# A minibinder for the MGS-like domain of carbamoyl phosphate synthase

The target is the MGS-like domain of the carbamoyl phosphate synthase large chain from Symbiobacterium thermophilum.

Target sequence: VRVPHRGTVLFTVADRDKAEAMGLARQFSDLGYRIVATTGTARALQACAIPAERVNKVSEGAPAIPDLIRAGKIDLVINTLTRGRDAHRDGFIIRRTAVEHGVPTLTSLDTARAVLTVLSSLREGEEVGISAVQDWV

Starting binder sequence: PTEKELKELVKKIEKSGDKPDKKDLKKLKKYLLELAGKNRSSERLAFKLAIKVAAKYLKEMLEIFSQ

A model of the two together, with the target as the first chain:
């Protein structure tokens, strides 16, 4: 089975953000990204019929999200801030590990939506990738 | 462009502090589009680097890639 051309996106979002995140995750999936998510987010994604693989928080055992980041298996992290000290600590570890390994982390769904606009434009150019049109200008 | 040329342009843009040179961003768009259509390895790199720059210079990238 071939790995998706565009990479893997981790979704780990606060409960209040899950509904909006589902629409964004569908757009990433439509662009050819593989979606991985923490348990609650993965359940929400799967309930919306969005293919998603559940991945472990640090507290849930290895391999956990930081292990996956260190192994180069995650290309973008979408992590919205959750309420509560324990959820904050998990998010901090994920963001720190991502920074250490050069993996972009978005903490706002508005930012993720804007990134999708850029990526959609890039895909559109790829579809006309032999496109002399761009060279005519 | 080569993958090396793309990576070097991205490094230049990332060193721009608050506001990257718009000329560099236009060149980045051109390079990303060319490499995204070339082969599977270049496509993955182009999308990875697009995310990396957009995460840092979102408004500027949105302007260059969107109307």

All structures, and the binding outcomes drawn from them, are computed rather than measured.

## The loop and helices 3 and 4

The first variant changes the binder's Gly37 to Arg, at a loop position that only grazes the target's Glu126. Benchmarked against the starting design, which is the incumbent, it ranks about equally for predicted binding. The binder adopts a different pose, with Arg37 forming a salt bridge to the target's Asp110. This brings no net benefit, and the edit is dropped.

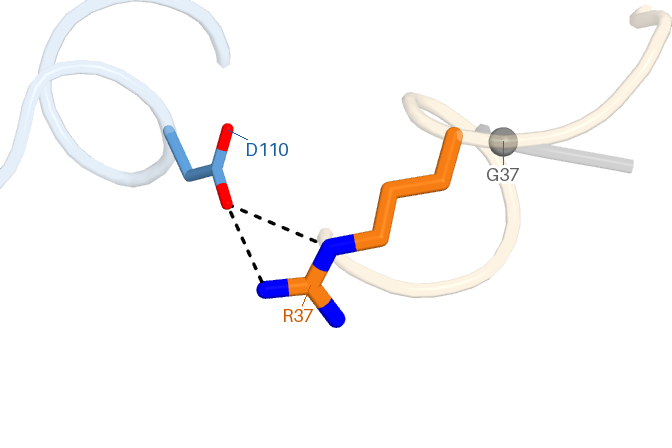
Gly37 to Arg beside the target's Asp110, with the old binder laid onto the new pose and, as in all close-ups, the old side chain gray, the new one orange and target residues blue. Here and below, any dashes link polar atoms that lie close in one sampled model; the text counts only contacts that most of the models share.

Lys52 to Ile alters a helix 3 residue that rests on the target's Pro104. The edit impairs predicted binding. The binder again docks differently, and Ile52 merely brushes the target's Val128. The long, flexible lysine may suit the original pose better than a branched side chain does.

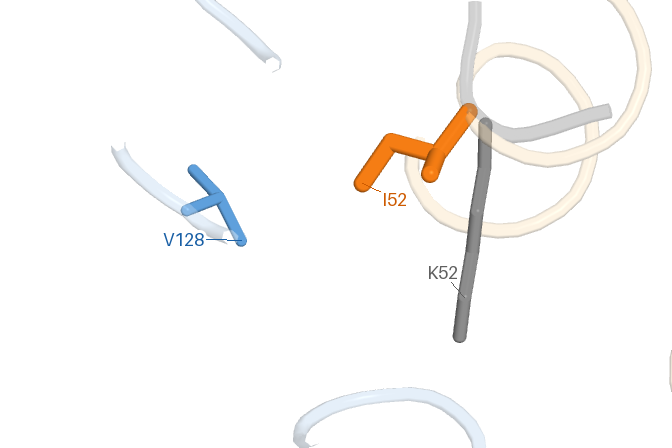
Lys52 to Ile near the target's Val128, with the old binder laid onto the new pose.

The next variant pairs Phe47 to Met in helix 3 with Leu62 to Tyr in helix 4. Phe47 lies against the target's Arg6, Leu122 and Arg123, and Leu62 against its Thr117. If both edits are introduced, the computed verdict is weaker binding. No reliable pose emerges, so contacts cannot show which edit is responsible.

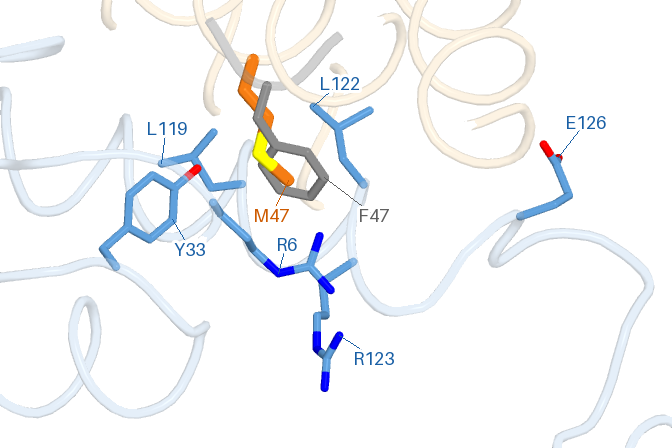
Phe47 to Met, with the target's Arg6, Tyr33, Leu119, Leu122 and Arg123.

Ala50 to Phe is combined with Leu58 to Arg. Ala50 sits just within reach of the target's Leu119 and Leu122, while Leu58 covers its Thr111, Ala114 and Val115. In the modelled complex, this variant binds less favorably than the incumbent. Phe50 meets the target's Val115, Val118 and Leu119, and Arg58 its Asp110, Thr111 and Ala114. The pose shifts, moving the binder's Phe47 from the target's Arg6 and Leu122 to Asp75 and Leu76. Either the added bulk or a charge on a largely nonpolar patch could be the cause.

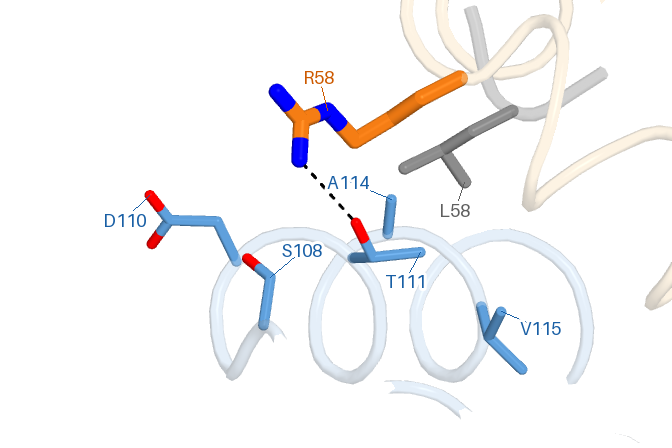
Leu58 to Arg, with the target's Asp110, Thr111, Ala114 and Val115.

## The inner face of helix 3 and its neighbors

Glu43 to Ile accompanies Ile51 to Lys. Glu43 forms a salt bridge with the target's Arg6 but also lies near the like-charged Glu126. Ile51 sits among the target's Tyr33, Leu76, Pro104 and Leu119. Against the incumbent, the variant ranks far lower for predicted binding, and its placement is uncertain. Losing an ion pair and burying a charge among hydrophobic residues are both plausible costs.

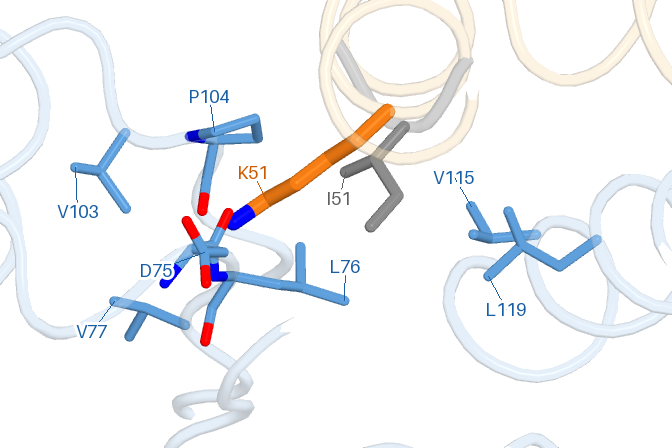
Ile51 to Lys among the target's Leu76, Pro104, Val115 and Leu119, with the variant laid onto the earlier design's pose.

Leu33 to Tyr and Glu43 to Tyr replace a helix 2 contact with the target's Leu122 and Gly125, along with the same salt bridge to its Arg6. Together they weaken predicted binding. The model finds no convincing arrangement, perhaps because the rings crowd this edge of the site or because the acidic group is missed.

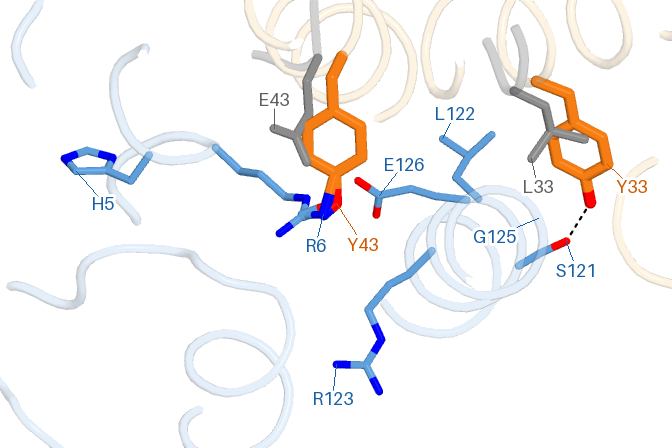
Glu43 to Tyr and Leu33 to Tyr, with the target's Arg6, Leu122, Gly125 and Glu126.

Ala36 to Ser and Ala55 to Lys change small residues that touch the target's Leu122 and Pro104, respectively. If these edits are made, the expected result is a large impairment. The complex has no dependable pose. Both edits make a nonpolar contact more polar, and lysine also needs much more room, but their effects cannot be separated.

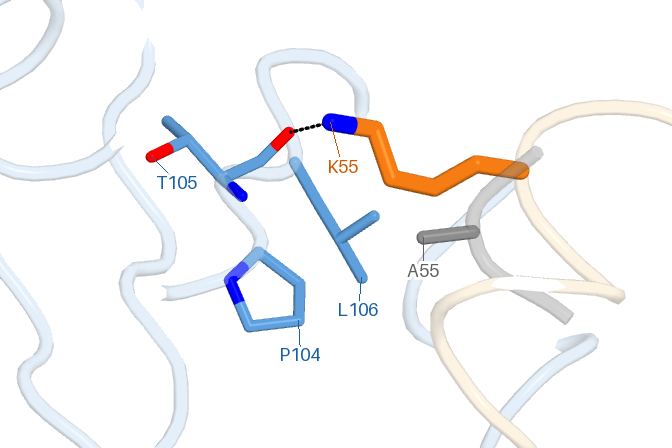
Ala55 to Lys beside the target's Pro104, Thr105 and Leu106.

Ala36 to Tyr revisits the loop contact with the target's Leu122, this time with Arg44 to Tyr. Arg44 lightly touches the target from Pro4 to Gly7 and at Asp75. In simulation, the variant binds far less favorably than the incumbent and cannot be placed with confidence. A ring may not fit where alanine did, or the positive charge near the target's Asp75 may matter. The starting design remains the incumbent.

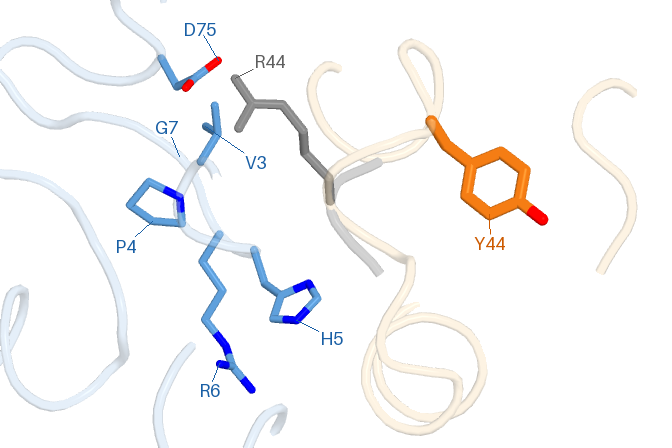
Arg44 to Tyr near the target's Pro4 to Gly7 and Asp75, with the variant laid onto the earlier design's pose.

## Facing the target's Asp75 and its helix around Val115

Lys48 to Arg and Ala54 to Thr modify helix 3 residues that skim the target's Asp75 and Val115, respectively. Benchmarked against the incumbent, this variant ranks far higher for predicted binding, and both edits are carried forward. Thr54 packs against the target's Ala114 and Val115, while Arg48 makes no persistent contact. The binder's Leu32 reaches the target's Leu122, although contacts with its Tyr33, Gly125 and Pro104 are lost at binder positions 51, 33 and 52. Threonine may fill a gap that alanine left, but neither edit is tested alone.

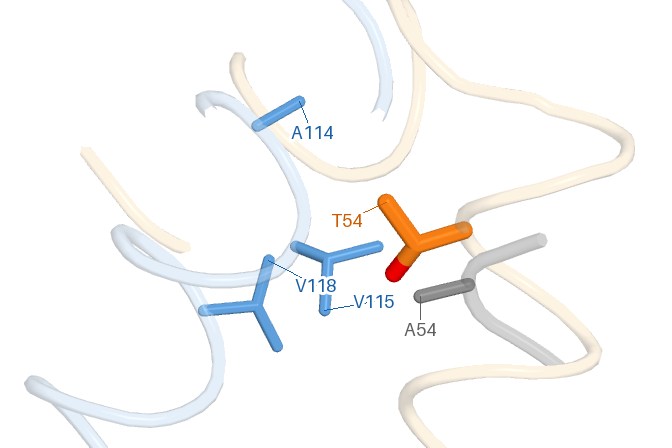
Ala54 to Thr against the target's Ala114, Val115 and Val118.

Leu32 to Phe and Leu62 to Met follow. In the new incumbent, Leu32 touches the target's Leu122, and Leu62 its Ala114 and Thr117. The pair sharply impairs predicted binding. Both replacements keep the same partners, and elsewhere the binder's Thr54 gains the target's Val118 while Glu43 leaves its Glu126. These small differences do not explain so large a loss.

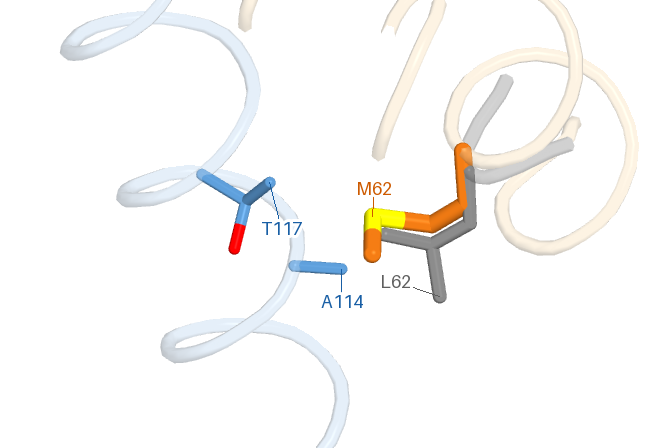
Leu62 to Met beside the target's Ala114 and Thr117.

Leu32 to Asn is tried with Thr54 to Ile, altering the contacts with the target's Leu122 and with its Ala114 and Val115. If both are introduced, the prediction is essentially no change. In a shifted pose, Asn32 hydrogen bonds to the target's Arg123, and Ile54 lies on its Val115, Val118, Leu119 and Leu122. The binder's Lys29 gains a hydrogen bond to the target's Ser121 backbone, but Leu33 loses the target's Leu122 and Phe47 its Arg6. Gains and losses appear to cancel, and the incumbent stays.

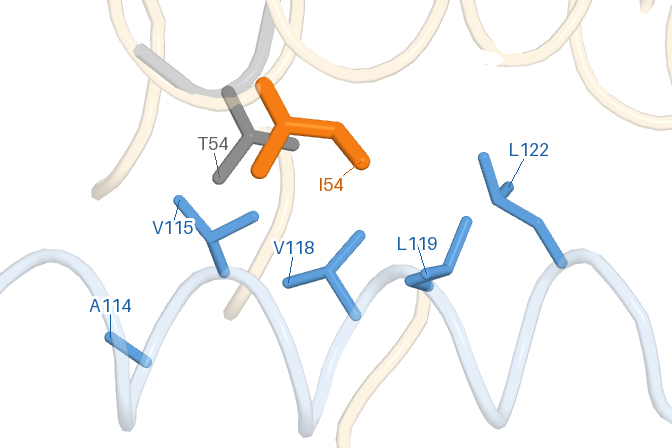
Thr54 to Ile, with the target's Val115, Val118, Leu119 and Leu122.

Ile51 to Ala shortens a side chain that packs against the target's Leu76, Pro104 and Leu119. In the computed complex, the variant binds more favorably, and it becomes the incumbent. Ala51 touches the target's Pro104 and Val115. The binder's Phe47 trades the target's Arg6 for Gly7, and Arg44 reaches Gly7 too and hydrogen bonds to the target's Gly72 backbone. The smaller residue probably lets helix 3 settle more closely, outweighing lost packing such as that of the binder's Leu32 on the target's Leu122.

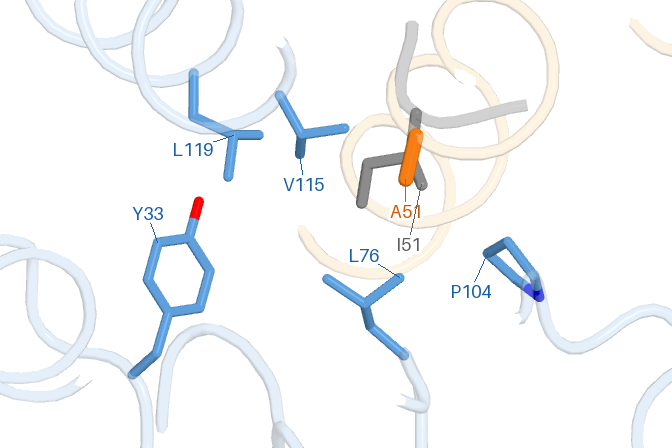
Ile51 to Ala among the target's Leu76, Pro104, Val115 and Leu119.

## Along helix 3, from the target's N-terminal loop

Arg40 to Glu reverses a charge at the start of helix 3. Arg40 packs on the target's Pro4 and hydrogen bonds to its backbone, but lies close to the target's positive Arg6. Compared with the incumbent, the variant ranks about equally for predicted binding and is not retained. Glu40 rests on the target's His5, and the binder's Glu43 gains a salt bridge to the target's Arg123. Relief of repulsion may simply offset the lost hydrogen bond.

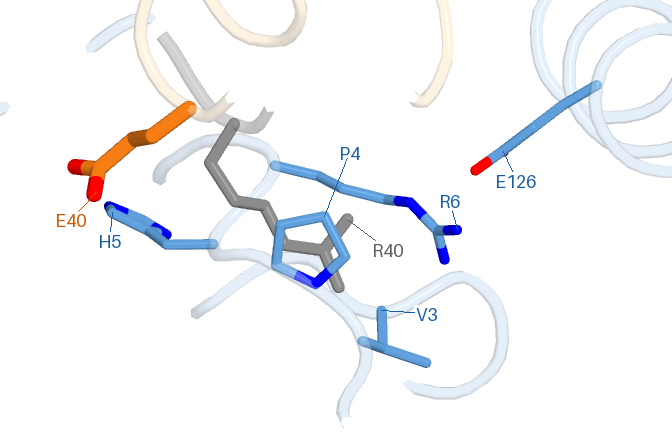
Arg40 to Glu near the target's Pro4, His5 and Arg6.

Arg40 to Glu is then joined by Leu32 to Met, where the leucine now scarcely reaches the target's Leu122. This combination leaves predicted binding about where it was. Met32 packs on that target leucine and Glu40 again meets the target's His5. Since the glutamate alone is neutral, methionine seems to add little, and the incumbent stands.

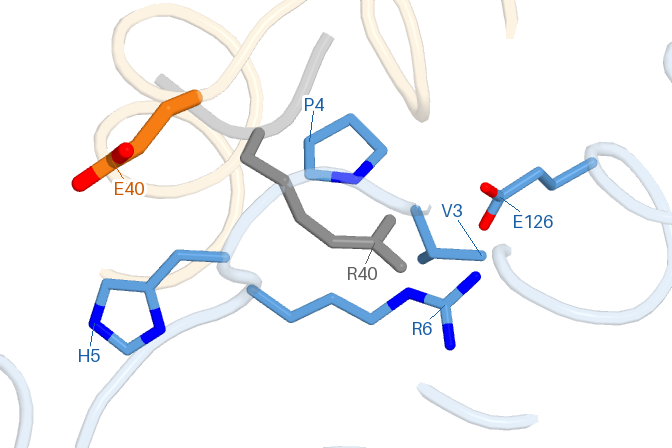
Arg40 to Glu, with the target's Pro4, His5, Arg6 and Glu126.

Thr54 to Ala is paired with Ala55 to Lys. Thr54 covers the target's Ala114 and Val115, and Ala55 just brushes its Leu106 and Thr111. If these edits are applied, binding is expected to weaken greatly. The binder moves to a different pose, with Lys55 on the target's Leu122 and Ala54 only grazing its Val118 and Leu122. Both variants carrying Lys55 fare badly, which suggests that lysine fits poorly here, although each includes another edit.

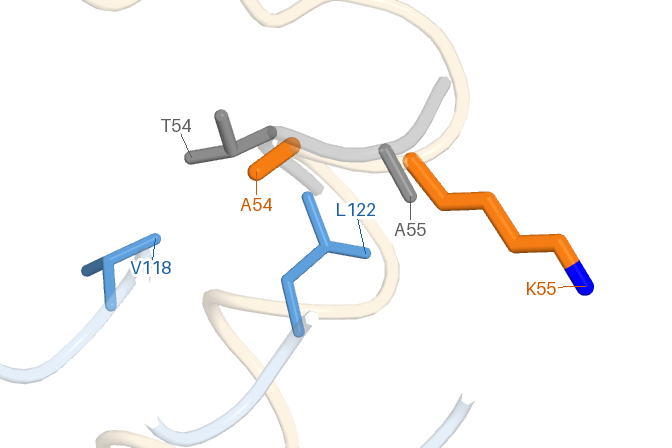
Thr54 to Ala and Ala55 to Lys near the target's Val118 and Leu122, with the old binder laid onto the new pose.

Phe47 to Tyr comes with Thr54 to Met. Phe47 now occupies a pocket formed by the target's Gly7, Val9, Tyr33, Asp75, Leu76 and Leu119, while Thr54 remains on its Ala114 and Val115. In simulation, the variant binds far less favorably than the incumbent, with no trustworthy pose. A hydroxyl in a mostly nonpolar pocket, or a long side chain at position 54, could prevent close seating.

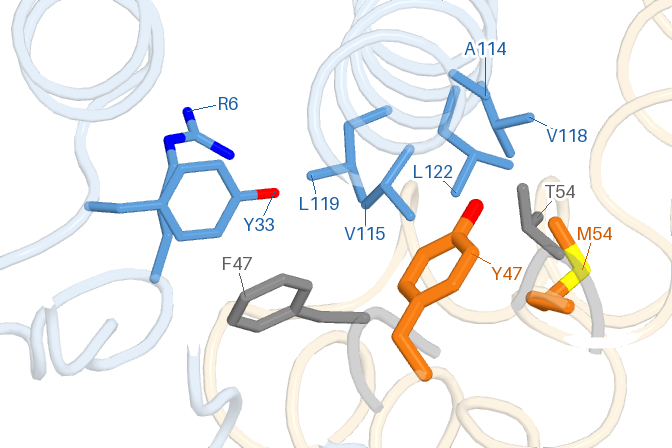
Phe47 to Tyr and Thr54 to Met, with the target's Tyr33, Ala114, Val115 and Leu119 and the variant laid onto the earlier design's pose.

Arg40 to Glu is combined with Phe47 to Leu, changing both the contact with the target's Pro4 and the occupant of that pocket. Benchmarked against the incumbent, the variant ranks higher for predicted binding, and both edits are kept. Leu47 retains the pocket contacts except the target's Val9. Glu40 lies on the target's His5, Glu43 pairs with its Arg123, and the binder's Leu32 and Leu33 regain the target's Leu122 and Gly125. Because Glu40 alone is neutral, the gain probably comes from the smaller leucine fitting better, though the edits may cooperate.

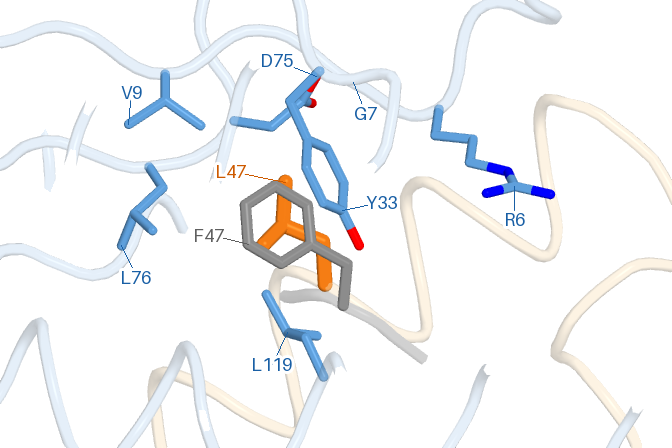
Phe47 to Leu among the target's Gly7, Tyr33, Asp75, Leu76 and Leu119.

## The resulting interface

The best design carries Arg40 to Glu, Phe47 to Leu, Lys48 to Arg, Ile51 to Ala and Ala54 to Thr. Its interface is modelled with confidence, and its predicted binding is far better than that of the starting design.

Final binder sequence: PTEKELKELVKKIEKSGDKPDKKDLKKLKKYLLELAGKNESSERLALRLAAKVTAKYLKEMLEIFSQ

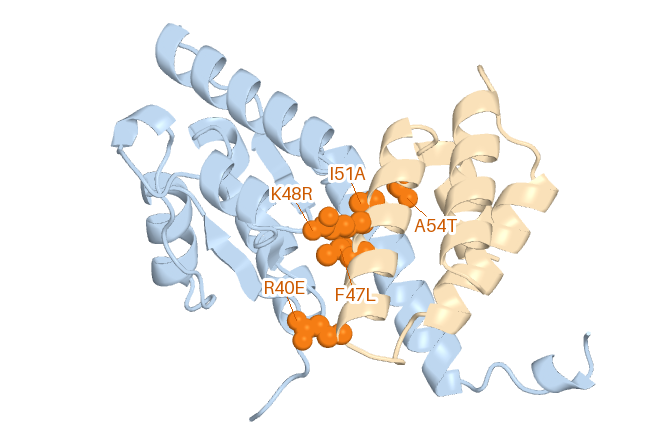
The whole final complex, with the target pale blue, the binder pale orange and side chains that differ from the start as orange spheres.

The predictions favor compact side chains along the center of helix 3: leucine at 47 against the target's Tyr33, Leu76 and Leu119, alanine at 51 against its Pro104 and Val115, and threonine at 54 against its Ala114 and Val115. Nonpolar residues flank this core. The binder's Leu58, Met61, Leu62 and Phe65 follow the target helix from Thr111 to Leu122, and its Leu32 and Leu33 cover the target's Leu122, although position 32 tolerates some change.

At the rim, the favored design has complementary charges. The binder's Glu43 pairs with the target's Arg6 and Arg123. Its Arg44 and Arg48 now both form salt bridges with the target's Asp75, and hydrogen bond to the target backbone at Gly72 and Ile74, respectively. Position 40 accepts either charge.

The predictions disfavor isoleucine at binder position 52. With less certainty, since these edits come in pairs, they also disfavor positive charges at 51, 55 and 58, tyrosine at the contact positions tried, and replacing Leu62 or Glu43. Overall, they favor a close fit over added bulk.